Side-chain substitutions in a minibinder against a Calothrix carrier domain

The target, a carrier domain-containing protein from Calothrix: MNNLKTMNTIKTIFSDLGIPNNLLHKDNFLRKDLQLDSTETVEVALALKRQLGINMKLETSYDITLGQLCELVETSMLENIKNSS

The starting binder, a 92-residue minibinder: SELFEMSEEEREELREAFEEKFAEAEQEYAELRRQNSEVVEEALRRARDPEDRRGLEEARERLRRLEPEGPEGAVEMFPGTRFAKRVLRRLR

The site centered on the target helix running from S38 to R50, acidic at one end and basic at the other, with hydrophobic V42 and L46 between. It was flanked by target residues 16–19, 34–37 and 55–60. Binder helix 1 lay along it, with L14 against target L46 and F18 against target T39, while helix 4 brought K85, R86 and R89 to the acidic end.

All structures, and every gain or loss in binding described here, were computed rather than measured. Each variant was compared with the template, the best design up to that point.

With L14Q, E20Q, R82A and K85N in place, the binder was predicted to fall far below the template. No reliable pose emerged. Binder L14 had covered target L46, R82 had rested on target E43, and E20 and K85 had paired with target K57 and D37. Losing hydrophobic cover and charge pairing together may have been too much.

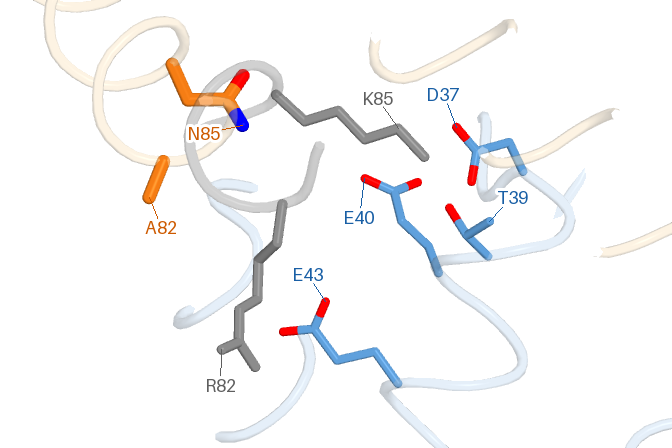
K85N and R82A overlaid on the template pose near target D37, T39, E40 and E43, with old side chains gray, new ones orange and target residues blue. In every panel, a dashed line is a polar contact in that particular model; the text follows the consensus of the predictions, so the two can differ.

Our model estimated that R82H and R89I sharply diminished binding. The complex could not be modelled with confidence. Binder R89 had hydrogen-bonded to the target L17 backbone and formed a salt bridge with target E40. An isoleucine side chain can do neither, although the histidine at 82 may also have contributed.

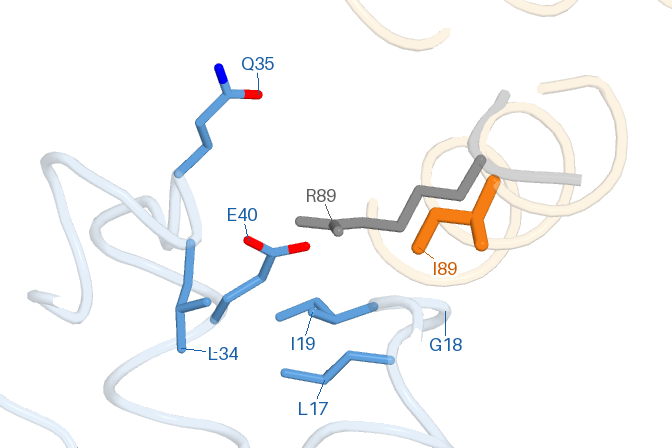
R89I overlaid on the template pose near target L17, G18, I19 and E40.

F18W, K21L, F22R and L32M together appeared detrimental to predicted binding. The binder's placement became uncertain. Its F18 had packed on target T39 and its K21 on target S38, while F22 and L32 had contributed little. A bulkier ring at 18 or a charge at 22 could have disturbed the fit, but the effects could not be separated.

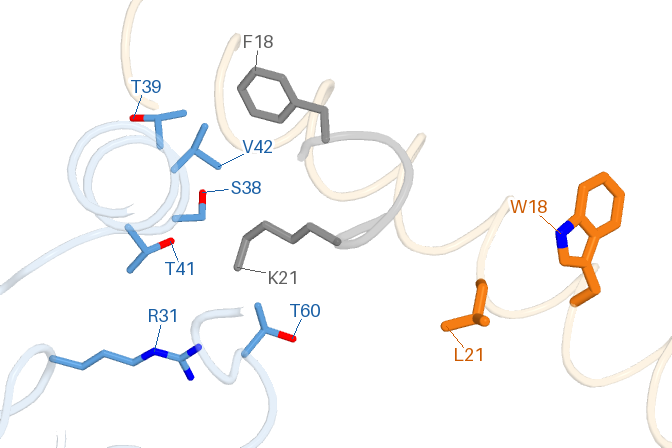
K21L and F18W overlaid on the template pose near target S38, T39 and V42.

The E13W, A17V, F18I and R89Y variant showed greatly reduced binding in the prediction. It had no dependable pose. The substitutions removed the charges that paired binder E13 with target K49 and binder R89 with target E40. They also put two beta-branched residues, which helices tend to disfavor, side by side.

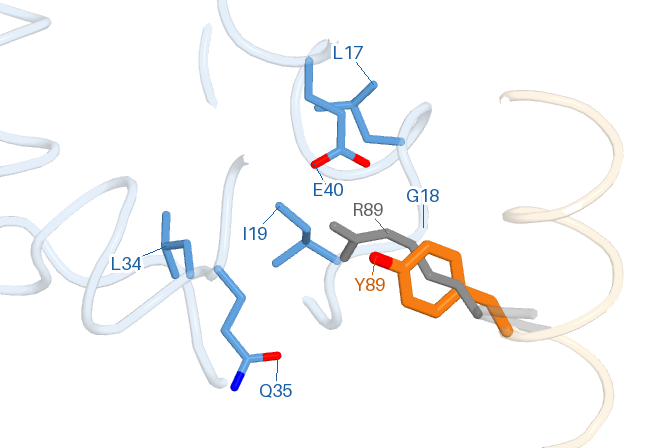
R89Y overlaid on the template pose near target L17, G18, I19 and E40.

With K21Q, Q35E, F78A and R92Q, the binder was predicted to outperform the template by a wide margin, and all four were carried forward. Binder 21 left target S38 to pack on V42 and hydrogen-bond to the L58 backbone, a good use of a neutral amide. The new E35 in helix 2 hydrogen-bonded to both the side chain and backbone of target S38, and Q92 reached target Q35. A78 gave up most of the phenylalanine's contact with target T39 and E43.

Helix 1 changed partners too. Binder E13 moved from target K49 to R50, E20 paired with target K49, and F22 settled on target V42. I suspect the binder reseated as a whole, so no single substitution can take the credit.

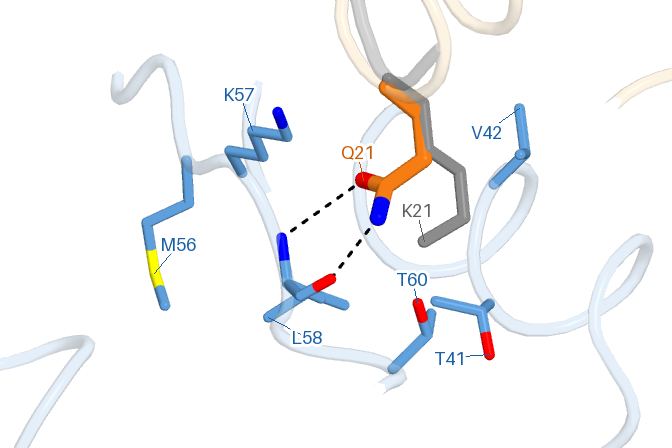
K21Q, with the old binder overlaid on the new pose, near target V42, K57 and L58.

The model estimated that E67T and K85R greatly weakened binding. Binder loop position 67 had no stable contact either way. K85 had bridged target D37 and E40 and hydrogen-bonded to the target Q35 backbone. Arginine kept the D37 salt bridge and still touched E40, but lost the other polar links. Its broad guanidinium may fit here less well than lysine's compact amine, though an indirect effect of E67T remained possible.

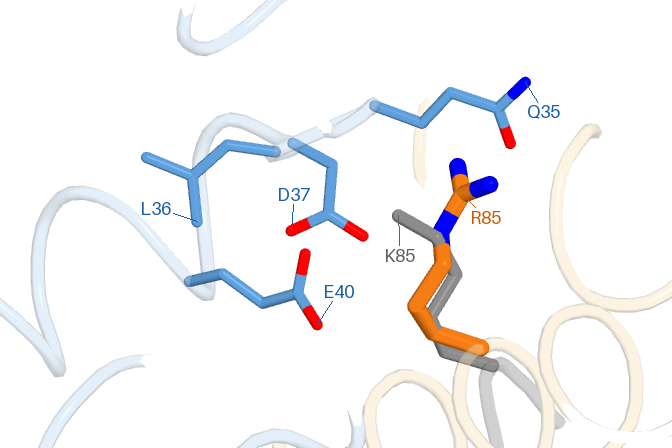
K85R near target Q35, L36, D37 and E40.

E13Q, E20D, E35I and R86K looked strongly detrimental to computed binding. Binder I35 lost the hydrogen bonds to target S38, and Q13 reduced the salt bridge with target R50 to a hydrogen bond. D20 paired with target K57 instead of K49, while K86 still reached the target D16 backbone. The losses at 35 and 13 seem the likeliest causes.

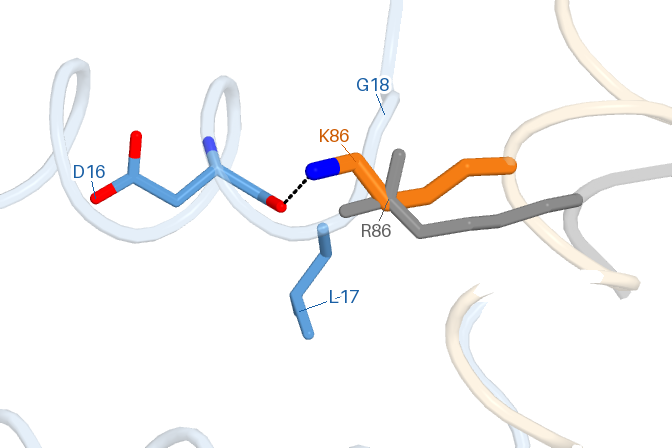
R86K near target D16, L17 and G18.

The M6L, E35Q, M77E and K85R variant was predicted to bind far more weakly. No trustworthy pose was found. Neither binder methionine had held a stable target contact, so suspicion fell on the neutralized carboxylate that had bound target S38, and again on arginine at 85.

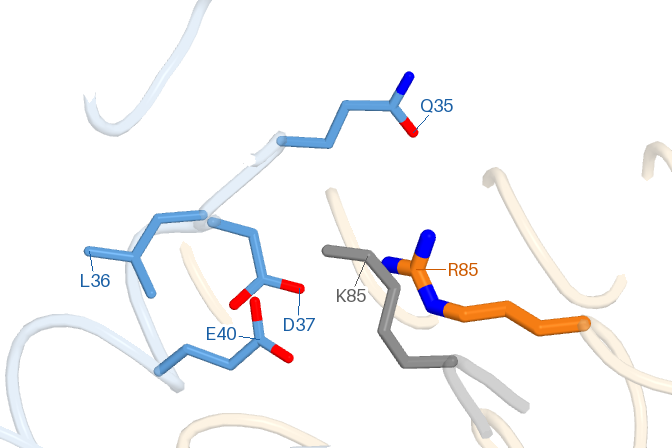
K85R overlaid on the template pose near target Q35, D37 and E40.

Carrying F18Y and Q21Y, the binder fell well short of the template in the model. Binder Y18 kept target V42 but lost T39. Y21 lay against target K57, giving up both V42 and the L58 backbone hydrogen bond. Binder A17 gained packing on target L46, but E13 lost it, and R89 let go of the target L17 backbone. The larger side chains may have nudged the whole interface out of place.

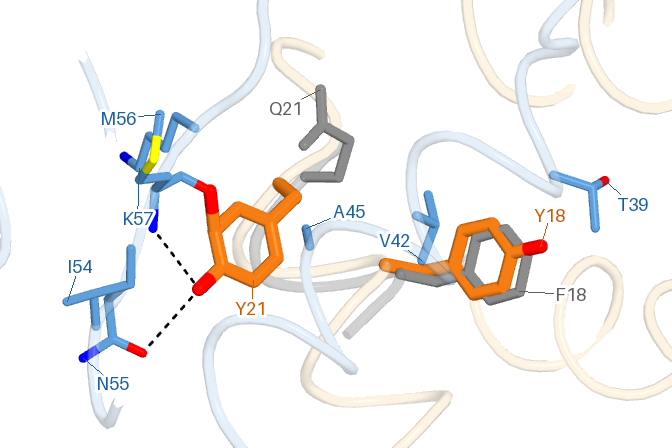
Q21Y and F18Y near target T39, V42 and K57.

Our model put binding much lower with E20R, Q21A, R48S and T81Y. Binder R20 lost the salt bridge to target K49, and A21 could not reach the target L58 backbone. S48 stayed out of contact. Y81 hydrogen-bonded to target D37 and packed around it, and binder L32 and R82 gained packing, but E35 lost its bond to the target S38 backbone and Q92 its bond to target Q35. The added contacts apparently did not repay the lost polar ones.

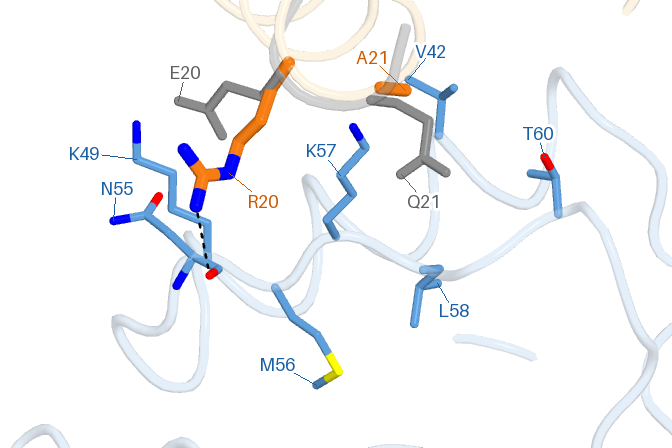
Q21A and E20R near target V42, K49, K57 and L58.

L14V, A17L, E20Y and R89D appeared very damaging to predicted binding. The model could not place this binder reliably. Its L14 and A17 had only grazed the target helix, and E20 had paired with target K49. R89 had bonded to the backbone of target L17, L34 and Q35. Aspartate would forfeit those bonds and bring a negative charge toward target E40.

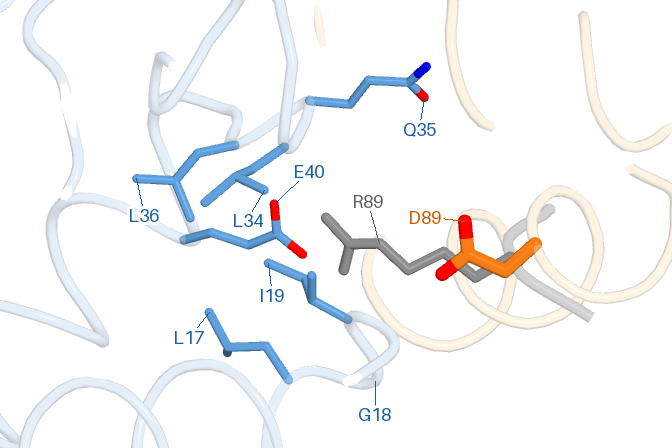
R89D overlaid on the template pose near target L17, L34, Q35 and E40.

The E19V and A28-containing variant (E19V with E28A) showed improved predicted binding and became the template. Neither position, in binder helices 1 and 2, made stable target contact before or after, and the only clear addition was binder E35 packing on target D37. The contacts did not explain the gain. Shedding negative charge opposite a partly acidic site is one possibility.

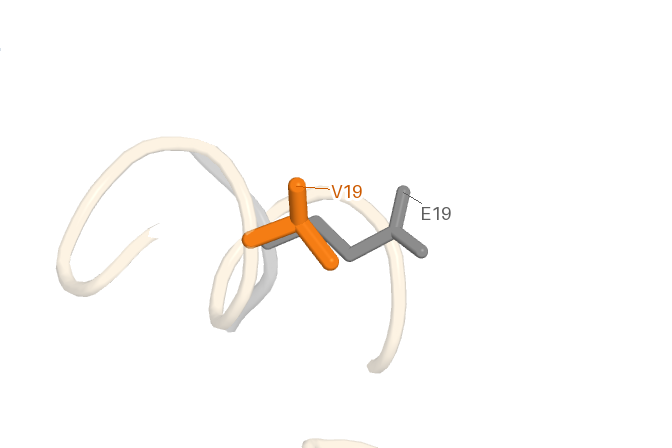
E19V, with no target residue close enough to be drawn.

With A17L, E20T, L32Q and K85Y, the binder was expected to underperform the template badly. Its pose was unresolved. Binder A17 and E20 made only glancing contacts in this template, and L32 packed on target S38. Tyrosine at 85 removed the charge between target D37 and E40, the most obvious chemical loss.

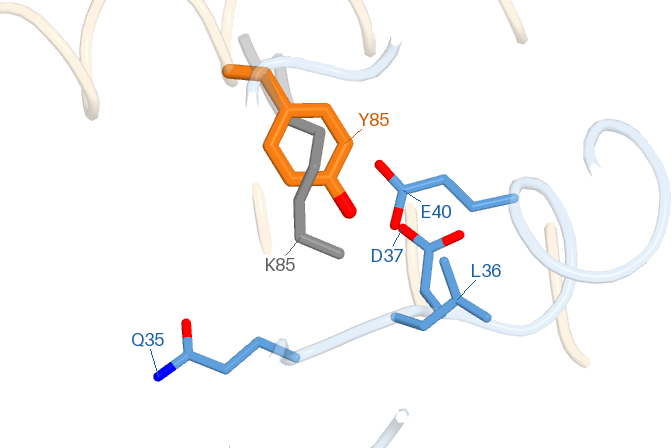
K85Y overlaid on the template pose near target Q35, D37 and E40.

The model estimated that Q21S, L32A, R82M and R89N cut binding severely. No convincing complex formed. The substitutions shortened the binder side chains that reached target L58 and S38, and neutralized the arginines paired with target E43 and E40. Any of these could have mattered.

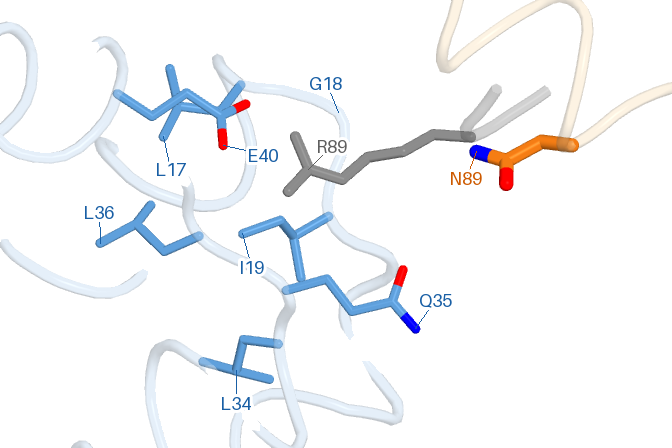
R89N overlaid on the template pose near target L17, L34, Q35 and E40.

Q21G, E35K, A78F and Q92R appeared highly unfavorable for modelled binding. The pose was again uncertain. Glycine removed the binder side chain that bound target V42 and L58. Lysine reversed the charge of binder E35, which had engaged target S38 and R31. Restoring the starting residues at 78 and 92, both now marginal contacts, brought no rescue.

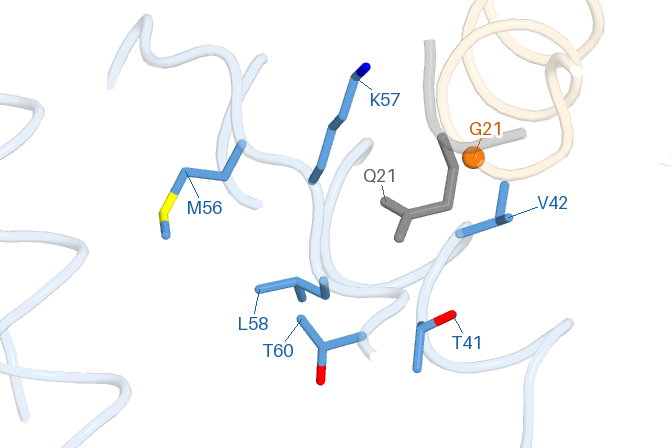
Q21G near target V42, M56, K57 and L58.

The Q21A, E35F, M77Q and K85R variant showed much poorer computed binding. It gave no secure pose. Binder M77 had no stable contact, but the other substitutions altered the side chains hydrogen-bonded to the backbone of target L58, S38 and Q35, so separate parts of the interface were probably weakened at once.

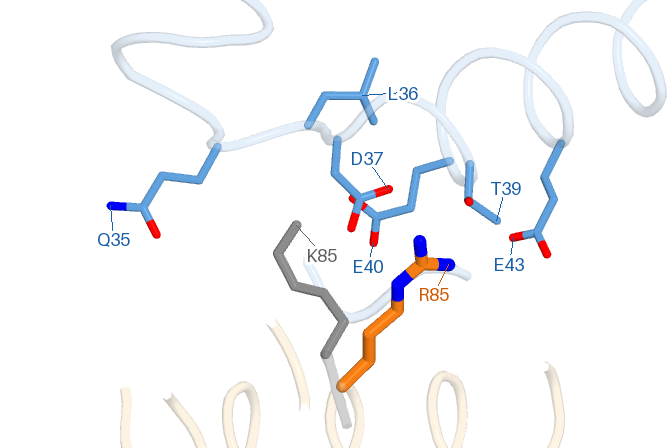
K85R overlaid on the template pose near target Q35, D37 and E40.

With E10Q, E20L, L32I and T81N, the binder was predicted to outperform the template, and these substitutions were kept. Binder L20 packed on target N55, which glutamate had only brushed. N81 hydrogen-bonded to target D37 and packed on T39, plausibly because its amide reached further than threonine's hydroxyl. I32 stayed on target S38, and Q10 remained out of contact.

Elsewhere, binder Q21 added a bond to the target M56 backbone, and F18 and F22 gained packing on target T39 and S38, while R82 lost its salt bridge to target E43. The improvement belonged to the set as a whole.

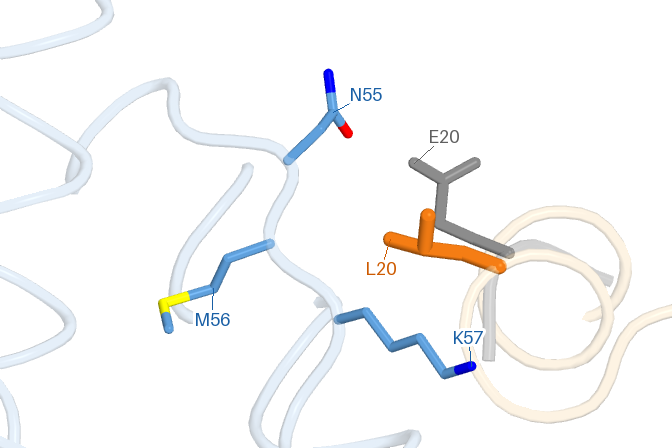
E20L near target N55, M56 and K57.

Our model estimated that E13Q, F18M, E35I and K85R greatly diminished binding. It found no pose it could support. The variant removed the charge facing target R50, the ring on target T39 and V42, and the carboxylate at target S38, and swapped the lysine between target D37 and E40. Binder E35 had sat close to the like-charged target D37, but any relief from replacing it was apparently outweighed.

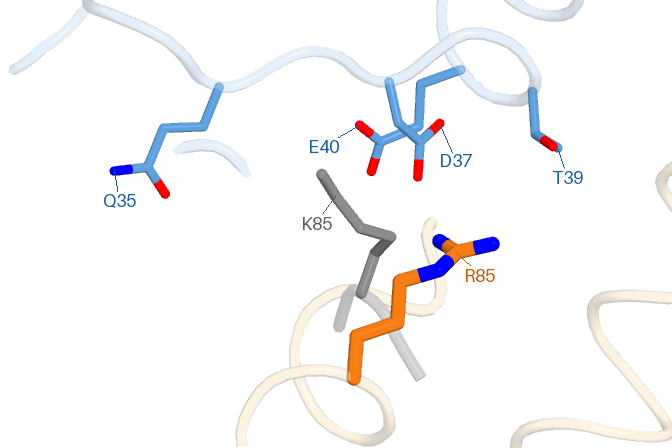
K85R near target Q35, D37, T39 and E40.

The best design overall carried E10Q, E19V, E20L, K21Q, E28A, L32I, Q35E, F78A, T81N and R92Q. It had a confidently modelled interface and was predicted to bind far better than the starting binder.

Its sequence: SELFEMSEEQREELREAFVLQFAEAEQAYAEIRRENSEVVEEALRRARDPEDRRGLEEARERLRRLEPEGPEGAVEMAPGNRFAKRVLRRLQ

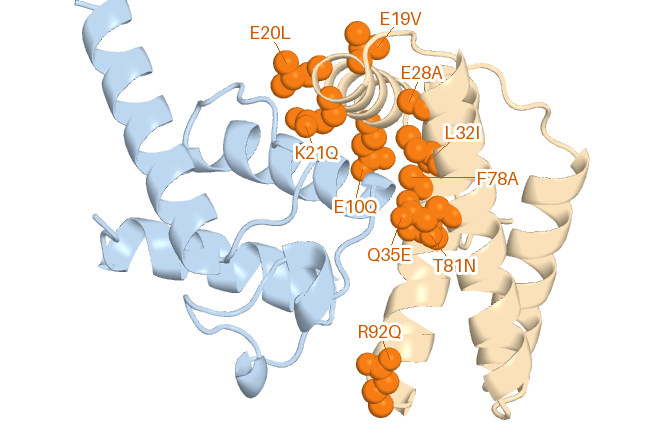
The final complex, with the target pale blue, the binder pale orange and side chains that differ from the start as orange spheres.

The predictions favor a binder that meets this target's acidic end with well-placed positive charges and hydrogen-bonds to its exposed backbone. In helix 4, that means lysine at 85 between target D37 and E40, and arginine at 89 reaching target E40 and the backbone of L17, L34 and Q35. Binder R82 and R86 support them at the target D16 backbone, and N81 at target D37. In helix 2, the models favor glutamate at 35 and an aliphatic residue at 32 against target S38, with N36 bonded to target T39. In helix 1, they favor phenylalanines at 18 and 22 over target V42, glutamine at 21 for the target M56 and L58 backbone, glutamate at 13 for target R50, and leucine at 20 against target N55.

The predictions argue against replacing binder K85, even with arginine, against replacing R89, E35 or F18, and against either shrinking Q21 or making it aromatic. Every variant that did so scored below its template, although always alongside other substitutions, so these preferences are inferred from recurring patterns.